Target, DUF1428 domain-containing protein: MAYVDGFVMVVPKKNVAAYKKIARAASKIWREFGAVDYVECVGDDLNTKFGRPFPKLAKTGPKDTVVFSWIVYASKGARDRINKKVMKDPRIEKMMKNGMPFDPKKMSMGGFKVLVQG

Starting binder: MLTKEELKELLYKFIKEGDRDGEKAYKELKKIADKHGEKVDKEDVSEAYRLGVDVLDDIAKELGMSSSNVYLQAMAIFWNMFYVVLRKLKQ

Predicted starting complex, target first:
């Protein structure tokens, strides 16, 4: 069944425009190789009074924002095949080599089985 | 010259430990390069990346990890190394 790679990143607010350009390029690559969907969201209304707010979970500083992203695949098998193709694509290497506008140590990522799809 | 075997050993250790520290990874890559009398710049990290992609399926099999978890961890390791190298060049 459908499978998701989920990401939470800490991005300096001043770097969101640069991040968006890279995310758009990345989305084309993943979609080209067969990802069902690719979504990047920048935090907007995160100062909630319930539970653990995203900035606390992500450990943002005052000049940071949270980016919440996911990639949807048709299956776990498709995820593995697509991510392998992405790893080998020169466009991905170029993105890393040219620099990313956030500290990758502050990135969380992982695979999720879809529990419910409405 | 960096070999696939040397690179696999480095990546295996970092992936097994869940370590994505770019400074540590760069230092380990530099130790290997030093054995060959070589330096490590941005292009050398890029070449290590290309070589490393070829060993990831073996690492996933040996560790009993999903291929994508290994792929994404490797990407994070290299992303962190590029981040370190680029920051050092700007200083």
């Amino acid at each position: 069944m459908a499978y998701v790679d989920g990401f939470v990143m800490v991005v300096p607010k001043k770097n969101v425009a640069a991040y968006k350009k890279i995310a758009r390029a990345a989305s084309k690559i993943w979609r080209e190789f067969g990802a069902v969907d690719y979504v990047e969201c920048v935090g907007d209304d995160l100062n909630t009074k319930f539970g653990r707010p995203f900035p606390k979970l992500a450990k943002t500083g005052p000049k940071d924002t949270v980016v919440f992203s996911w990639i949807v695949y048709a299956s776990k098998g498709a995820r593995d095949r697509i991510n392998k193709k992405v790893m080998k694509d020169p466009r991905i290497e170029k993105m890393m080599k040219n620099g990313m506008p956030f500290d990758p140590k502050k990135m969380s990522m992982g695979g999720f089985k879809v529990l419910v799809q409405g | 010259m960096l070999t696939k075997e040397e690179l696999k050993e480095l990546l295996y250790k970092f992936i097994k430990e869940g370590d994505r520290d770019g400074e540590k990874a760069y230092k380990e890559l530099k130790k290997i390069a030093d054995k060959h009398g070589e330096k490590v710049d941005k292009e050398d990290v890029s070449e290590a990346y290309r070589l490393g992609v070829d060993v990831l399926d073996d690492i996933a099999k040996e560790l009993g990890m999903s291929s994508s978890n290994v792929y994404l961890q490797a990407m994070a390791i290299f992303w962190n190394m590029f981040y370190v190298v680029l920051r050092k060049l700007k200083q």

All structures and binding effects described here come from computation rather than measurement.

## Variant 1: Y83R

Binder Y83 rests against target D103 and P104. Where does Y83R stand in predicted binding relative to the starting design?

Result: Far behind. No reliable bound structure emerges, so the cause is unclear.

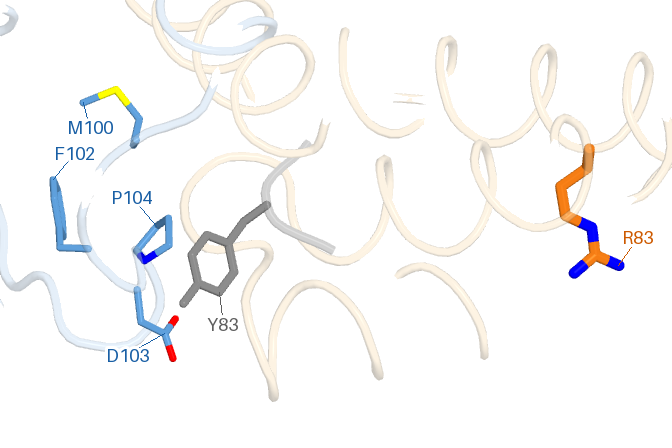
Y83R overlaid on the earlier pose, with the old side chain gray, the new one orange, and target M100, F102, D103 and P104 blue. In every panel, a dashed line is a polar contact in that particular model; only those that persist from model to model count as bonds in the text.

## Variant 2: R50L

Binder R50 forms a salt bridge with target E93, close to the positively charged K97. Would R50L likely compromise the binder's hold?

Result: Yes, severely, the prediction suggests. The binder's placement becomes uncertain, plausibly because leucine cannot pair with E93's charge.

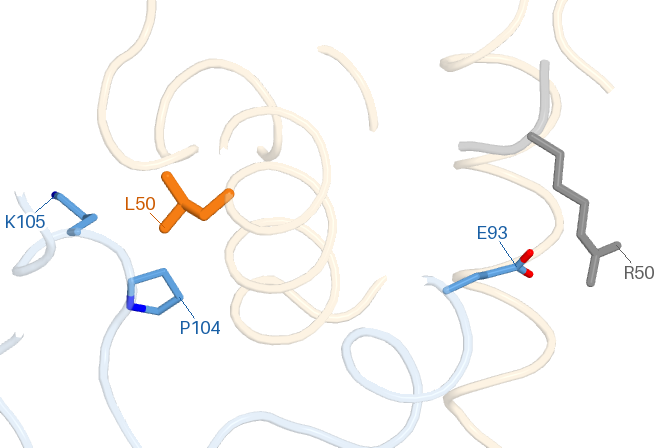
R50L overlaid on the earlier pose, with target E93.

## Variant 3: Q73F

Binder Q73 only grazes target M109. Which direction does predicted binding move with Q73F?

Result: Sharply downward. No dependable complex is modelled, and the faint original contact does not explain why.

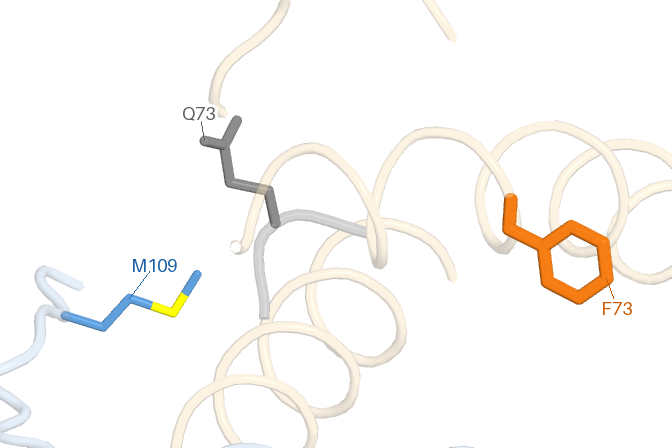
Q73F overlaid on the earlier pose, with target M109.

## Variant 4: S46E, Y71F, M75Y

Binder S46 hydrogen-bonds to target E93, Y71 lies against target N83, K84 and M87, and M75 also meets M87. Where does this variant stand against the best design so far?

Result: Far behind in predicted binding. E46 pairs with target K97, F71 keeps the same neighbours, and Y75 adds target I92 and M96. Binder E43 loses its K97 salt bridge and S68 its bond to the target R79 backbone. These losses may matter, but no single replacement can be blamed.

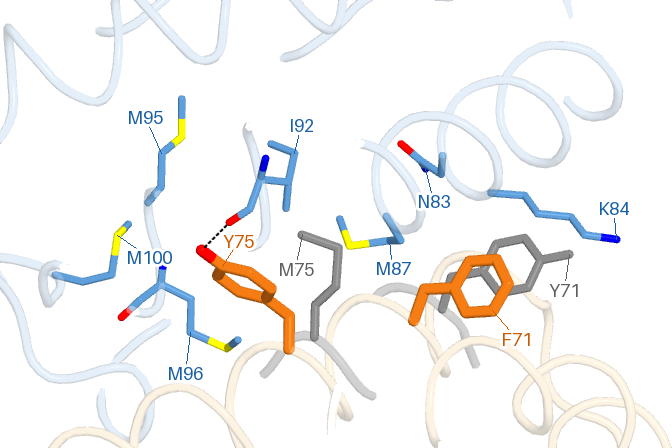
Y71F and M75Y with target N83, K84, M87, I92 and M96.

## Variant 5: Y49E

Binder Y49 touches target M87, E93 and M96 and hydrogen-bonds to the M87 backbone. Would Y49E likely loosen the hold?

Result: Yes, a large loss is predicted. Glutamate retains only the M96 packing and probably repels nearby E93.

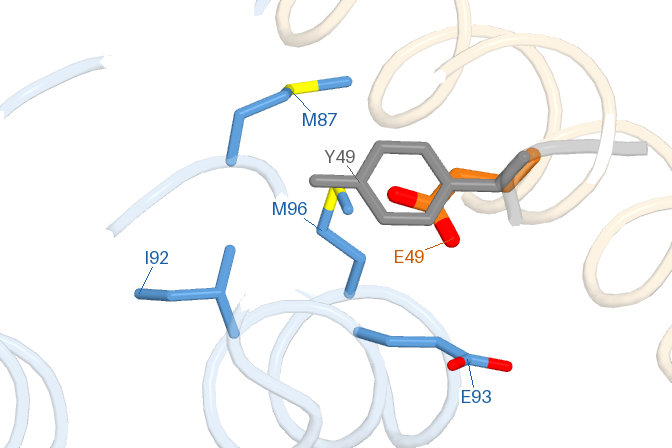
Y49E with target M87, E93 and M96.

## Variant 6: S67F, S68Y, L72M

Binder S67 touches target D80, S68 hydrogen-bonds to target R79, D80 and N83, and L72 meets target M109. Which way do these replacements move predicted binding?

Result: Steeply downward, with no reliable placement. Tyrosine may disrupt the S68 bonds, though its effect is not isolated.

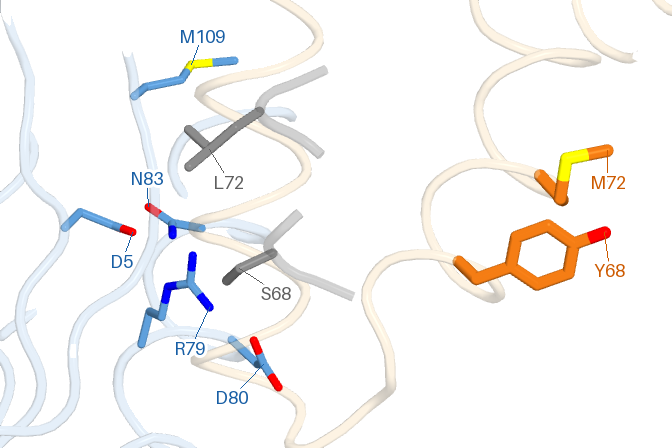
S68Y and L72M overlaid on the earlier pose, with target R79, D80, N83 and M109.

## Variant 7: S68T

Binder S68, bonded to target R79, D80 and N83, now changes alone. Where does S68T stand against the best design so far?

Result: Far behind in predicted binding, without a trustworthy structure. Threonine keeps a hydroxyl, so its extra methyl may crowd the site.

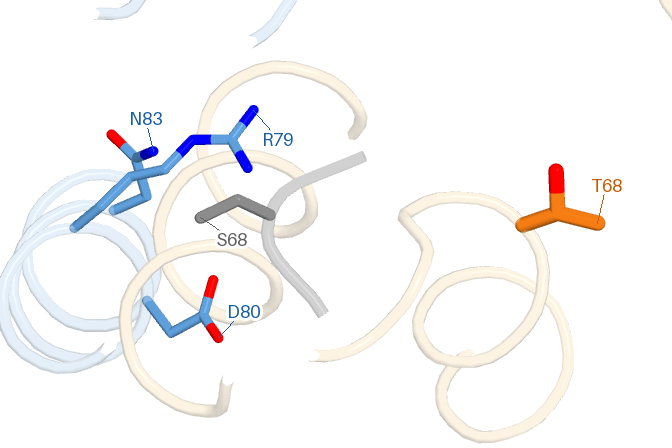
S68T overlaid on the earlier pose, with target R79, D80 and N83.

## Variant 8: S46R, Y71M, F82E

Binder S46 bonds to target E93, Y71 covers target N83, K84 and M87, and F82 meets target M96 and K97. Would these replacements likely compromise the hold?

Result: Yes, the modelled hold is far weaker. R46 bonds to the K97 backbone, M71 keeps its neighbours, and E82 retains only M96. Binder K42 and E43 lose K97, and Y49 loses E93, suggesting a disturbed patch without singling out one replacement.

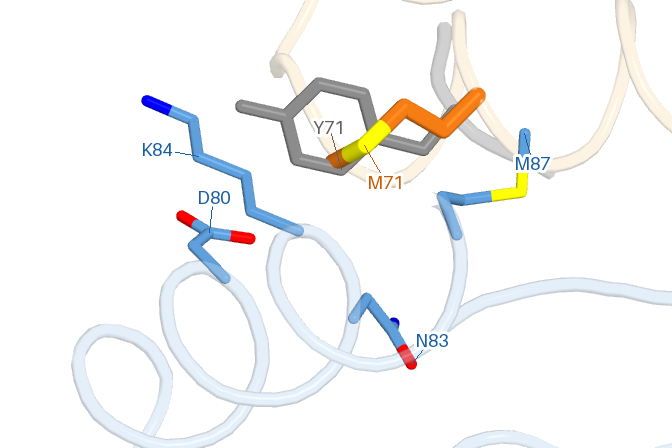
Y71M with target N83, K84 and M87.

## Variant 9: R20H, E43D, D57N

Binder R20 bonds to the target M107 backbone, while E43 and D57 form salt bridges with target K97 and K84, respectively. Which direction does predicted binding move?

Result: Far downward, leaving the bound arrangement uncertain. Shorter or uncharged side chains could weaken any of these links.

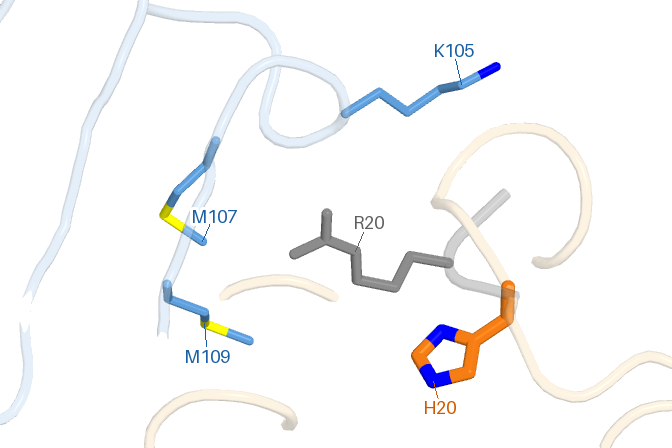
R20H overlaid on the earlier pose, with target K105, M107 and M109.

## Variant 10: Y71K

Binder Y71 spans target N83, K84 and M87. How does Y71K compare with the best design so far?

Result: It falls behind in predicted binding. Lysine touches only K84, and binder S68 loses bonds to target R79 and D80. New contacts elsewhere with target M87 and M107 apparently cannot make up for these losses.

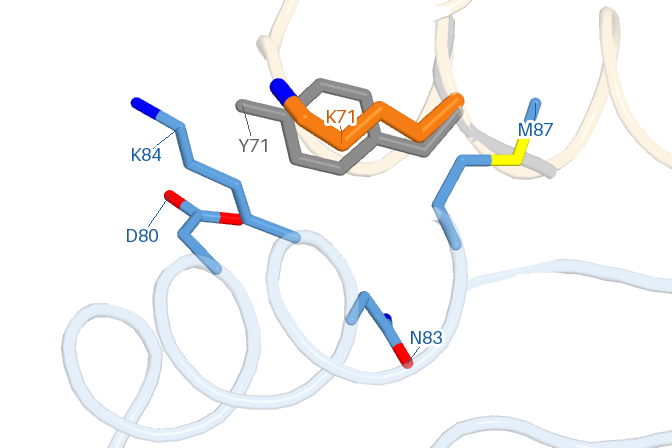
Y71K with target D80, N83, K84 and M87.

## Variant 11: Y83N

Binder Y83 still leans on target D103 and P104. Would Y83N likely compromise the hold?

Result: Unlikely; the hold is predicted to tighten, and Y83N is carried forward. Asparagine hydrogen-bonds to the target M100 backbone, while binder R20 gains target P104 and K105, and L72 gains target F7. A short amide may fit this loop better than tyrosine or arginine.

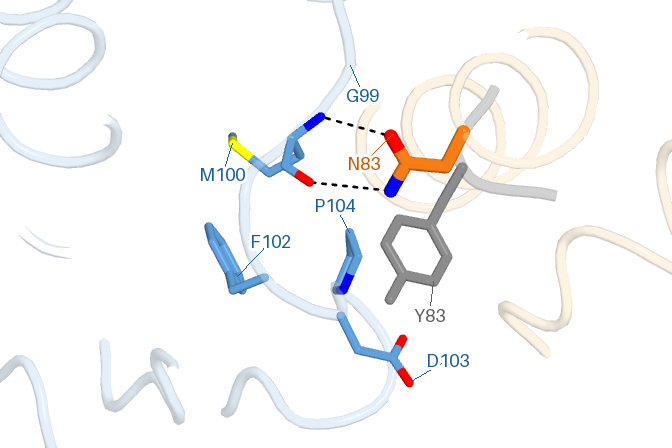
Y83N with target M100, F102, D103 and P104.

## Variant 12: L72F, A76F, W79D

Binder L72 contacts target F7 and M109, A76 grazes target P104 and M107, and W79 covers target M96, G99 and M100. Where does this variant stand against the best design so far?

Result: About level in predicted binding, so it is not kept. F72 adds target D5, W30 and N83, F76 meets M107 and M109, and D79 touches M96, M100 and P104. Losses may offset these gains, including binder D21's salt bridge to target K105 and binder N83's bond to M100.

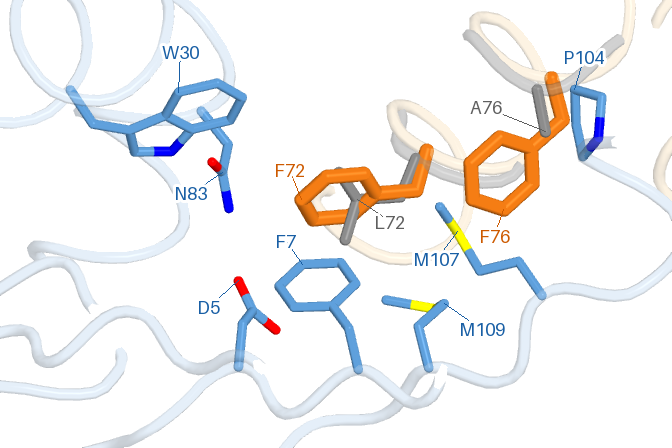
L72F and A76F with target F7, W30, M107 and M109.

## Variant 13: S67P

Binder S67 now only brushes target D80. Which way does predicted binding move with S67P?

Result: Sharply downward, with no dependable complex. The slight original contact offers no explanation.

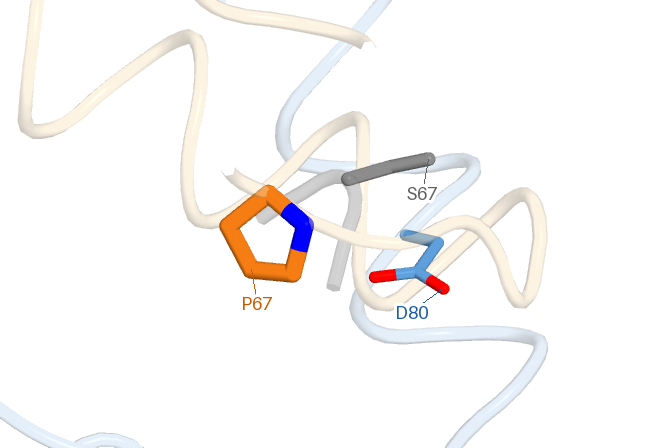
S67P overlaid on the earlier pose, with target D80.

## Variant 14: W79M

Binder W79 sits against target M96, G99 and M100. Would W79M likely weaken the hold?

Result: Unlikely; a tighter hold is predicted, and W79M joins Y83N. M79 contacts target M96, M100 and P104, binder F78 reaches M96, and binder N83 adds a bond to the target F102 backbone. Flexible methionine may settle into this nonpolar patch more easily than tryptophan.

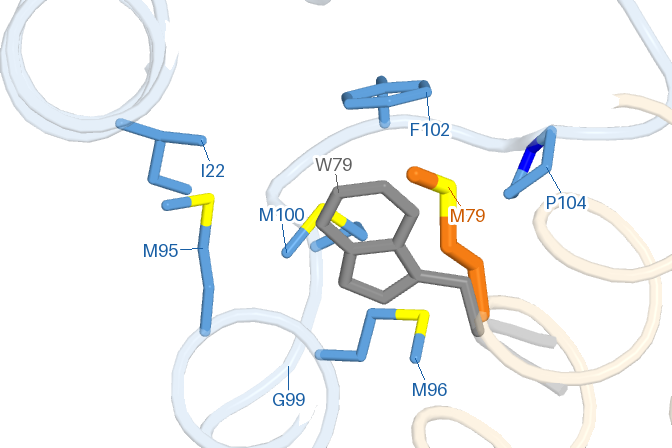
W79M with target M96, M100, F102 and P104.

## Variant 15: Y49K

Binder Y49 bonds to the target M87 backbone and lies across M87, E93 and M96. Where does Y49K stand against the best design so far?

Result: Behind in predicted binding. Lysine keeps the bond but packs against M96 alone, and binder F78 loses M96. Together with Y49E, this suggests that the ring's broad surface matters.

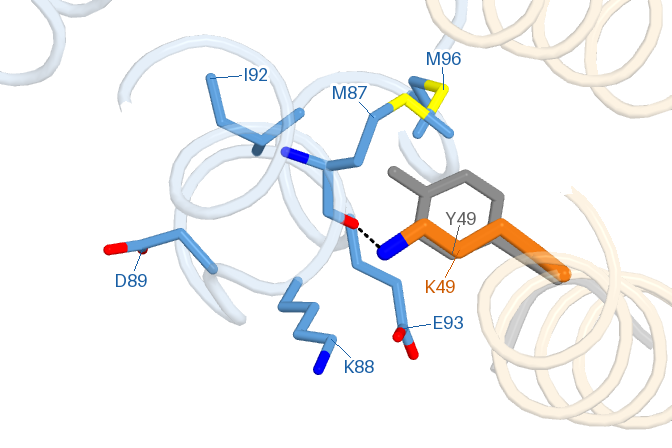
Y49K with target M87, E93 and M96.

## Variant 16: S68R

Binder S68 touches target R79 and bonds to target D80 and N83. Would S68R likely compromise the hold?

Result: Yes, the predicted loss is large. Arginine gives up those bonds and probably repels R79, which also loses its bond to binder N69.

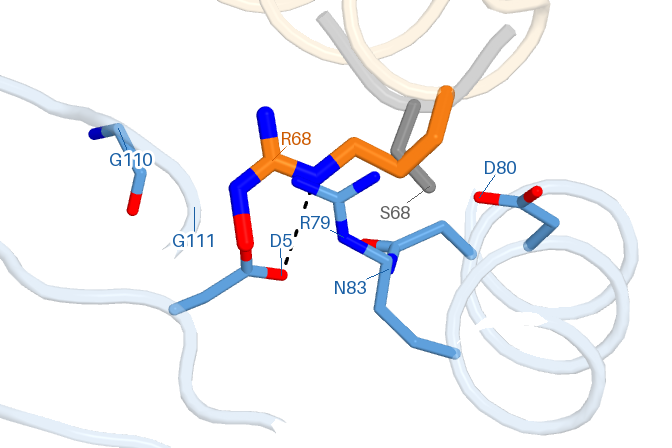
S68R with target R79, D80 and N83.

## Variant 17: D44V, S67P, N80G

Binder D44 has no consistent target contact, S67 brushes target D80, and N80 rests on target P104. Which direction does predicted binding move?

Result: Upward, and all three are kept. V44 still lacks a steady partner, P67 settles against D80, and G80 only skims P104. Binder M79 gains target F102, while R20 loses its P104 bond. S67P fared badly alone, before W79M, so its effect seems to depend on context. No one replacement can take the credit.

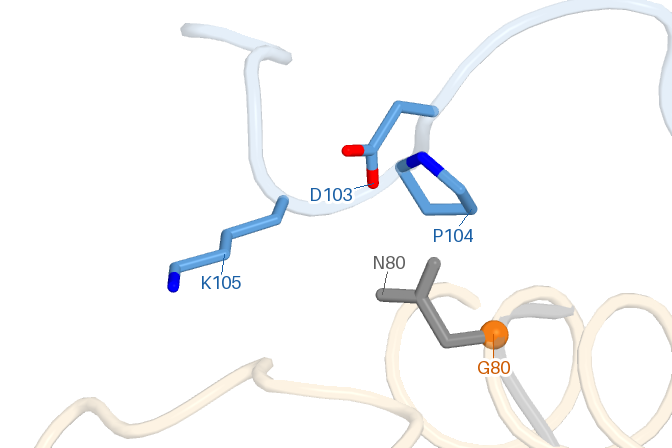
N80G with target D103, P104 and K105.

## What this target wants

The best design overall carries D44V, S67P, W79M, N80G and Y83N. It has a confidently modelled interface and is predicted to bind far better than the start.

Final binder: MLTKEELKELLYKFIKEGDRDGEKAYKELKKIADKHGEKVDKEVVSEAYRLGVDVLDDIAKELGMSPSNVYLQAMAIFMGMFNVVLRKLKQ

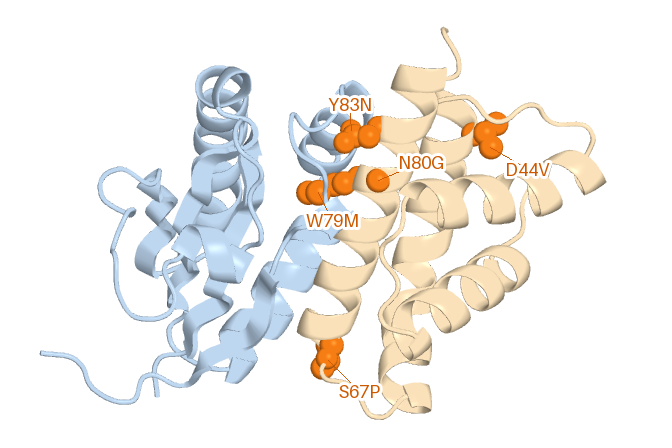
The final complex, with the target pale blue, the binder pale orange, and side chains that differ from the start as orange spheres.

The predictions favor broad packing around the target's methionines: aromatic Y49 and Y71 on the binder against target M87, and flexible M79 against target M96 and M100, supported by binder F78 and F82.

They also favor compact polar side chains at two binder positions: serine at 68 for target R79, D80 and N83, and asparagine at 83 for the backbone of target M100 and F102. Binder R50 is best left paired with target E93. Salt bridges from binder D21, E43 and D57 to target K105, K97 and K84 persist, though none is tested alone.

On the binder, the predictions argue against enlarging S68, trading Y49 or Y71 for charged residues, and placing leucine at 50, phenylalanine at 73 or arginine at 83. Proline at 67 is favored only alongside the other retained replacements.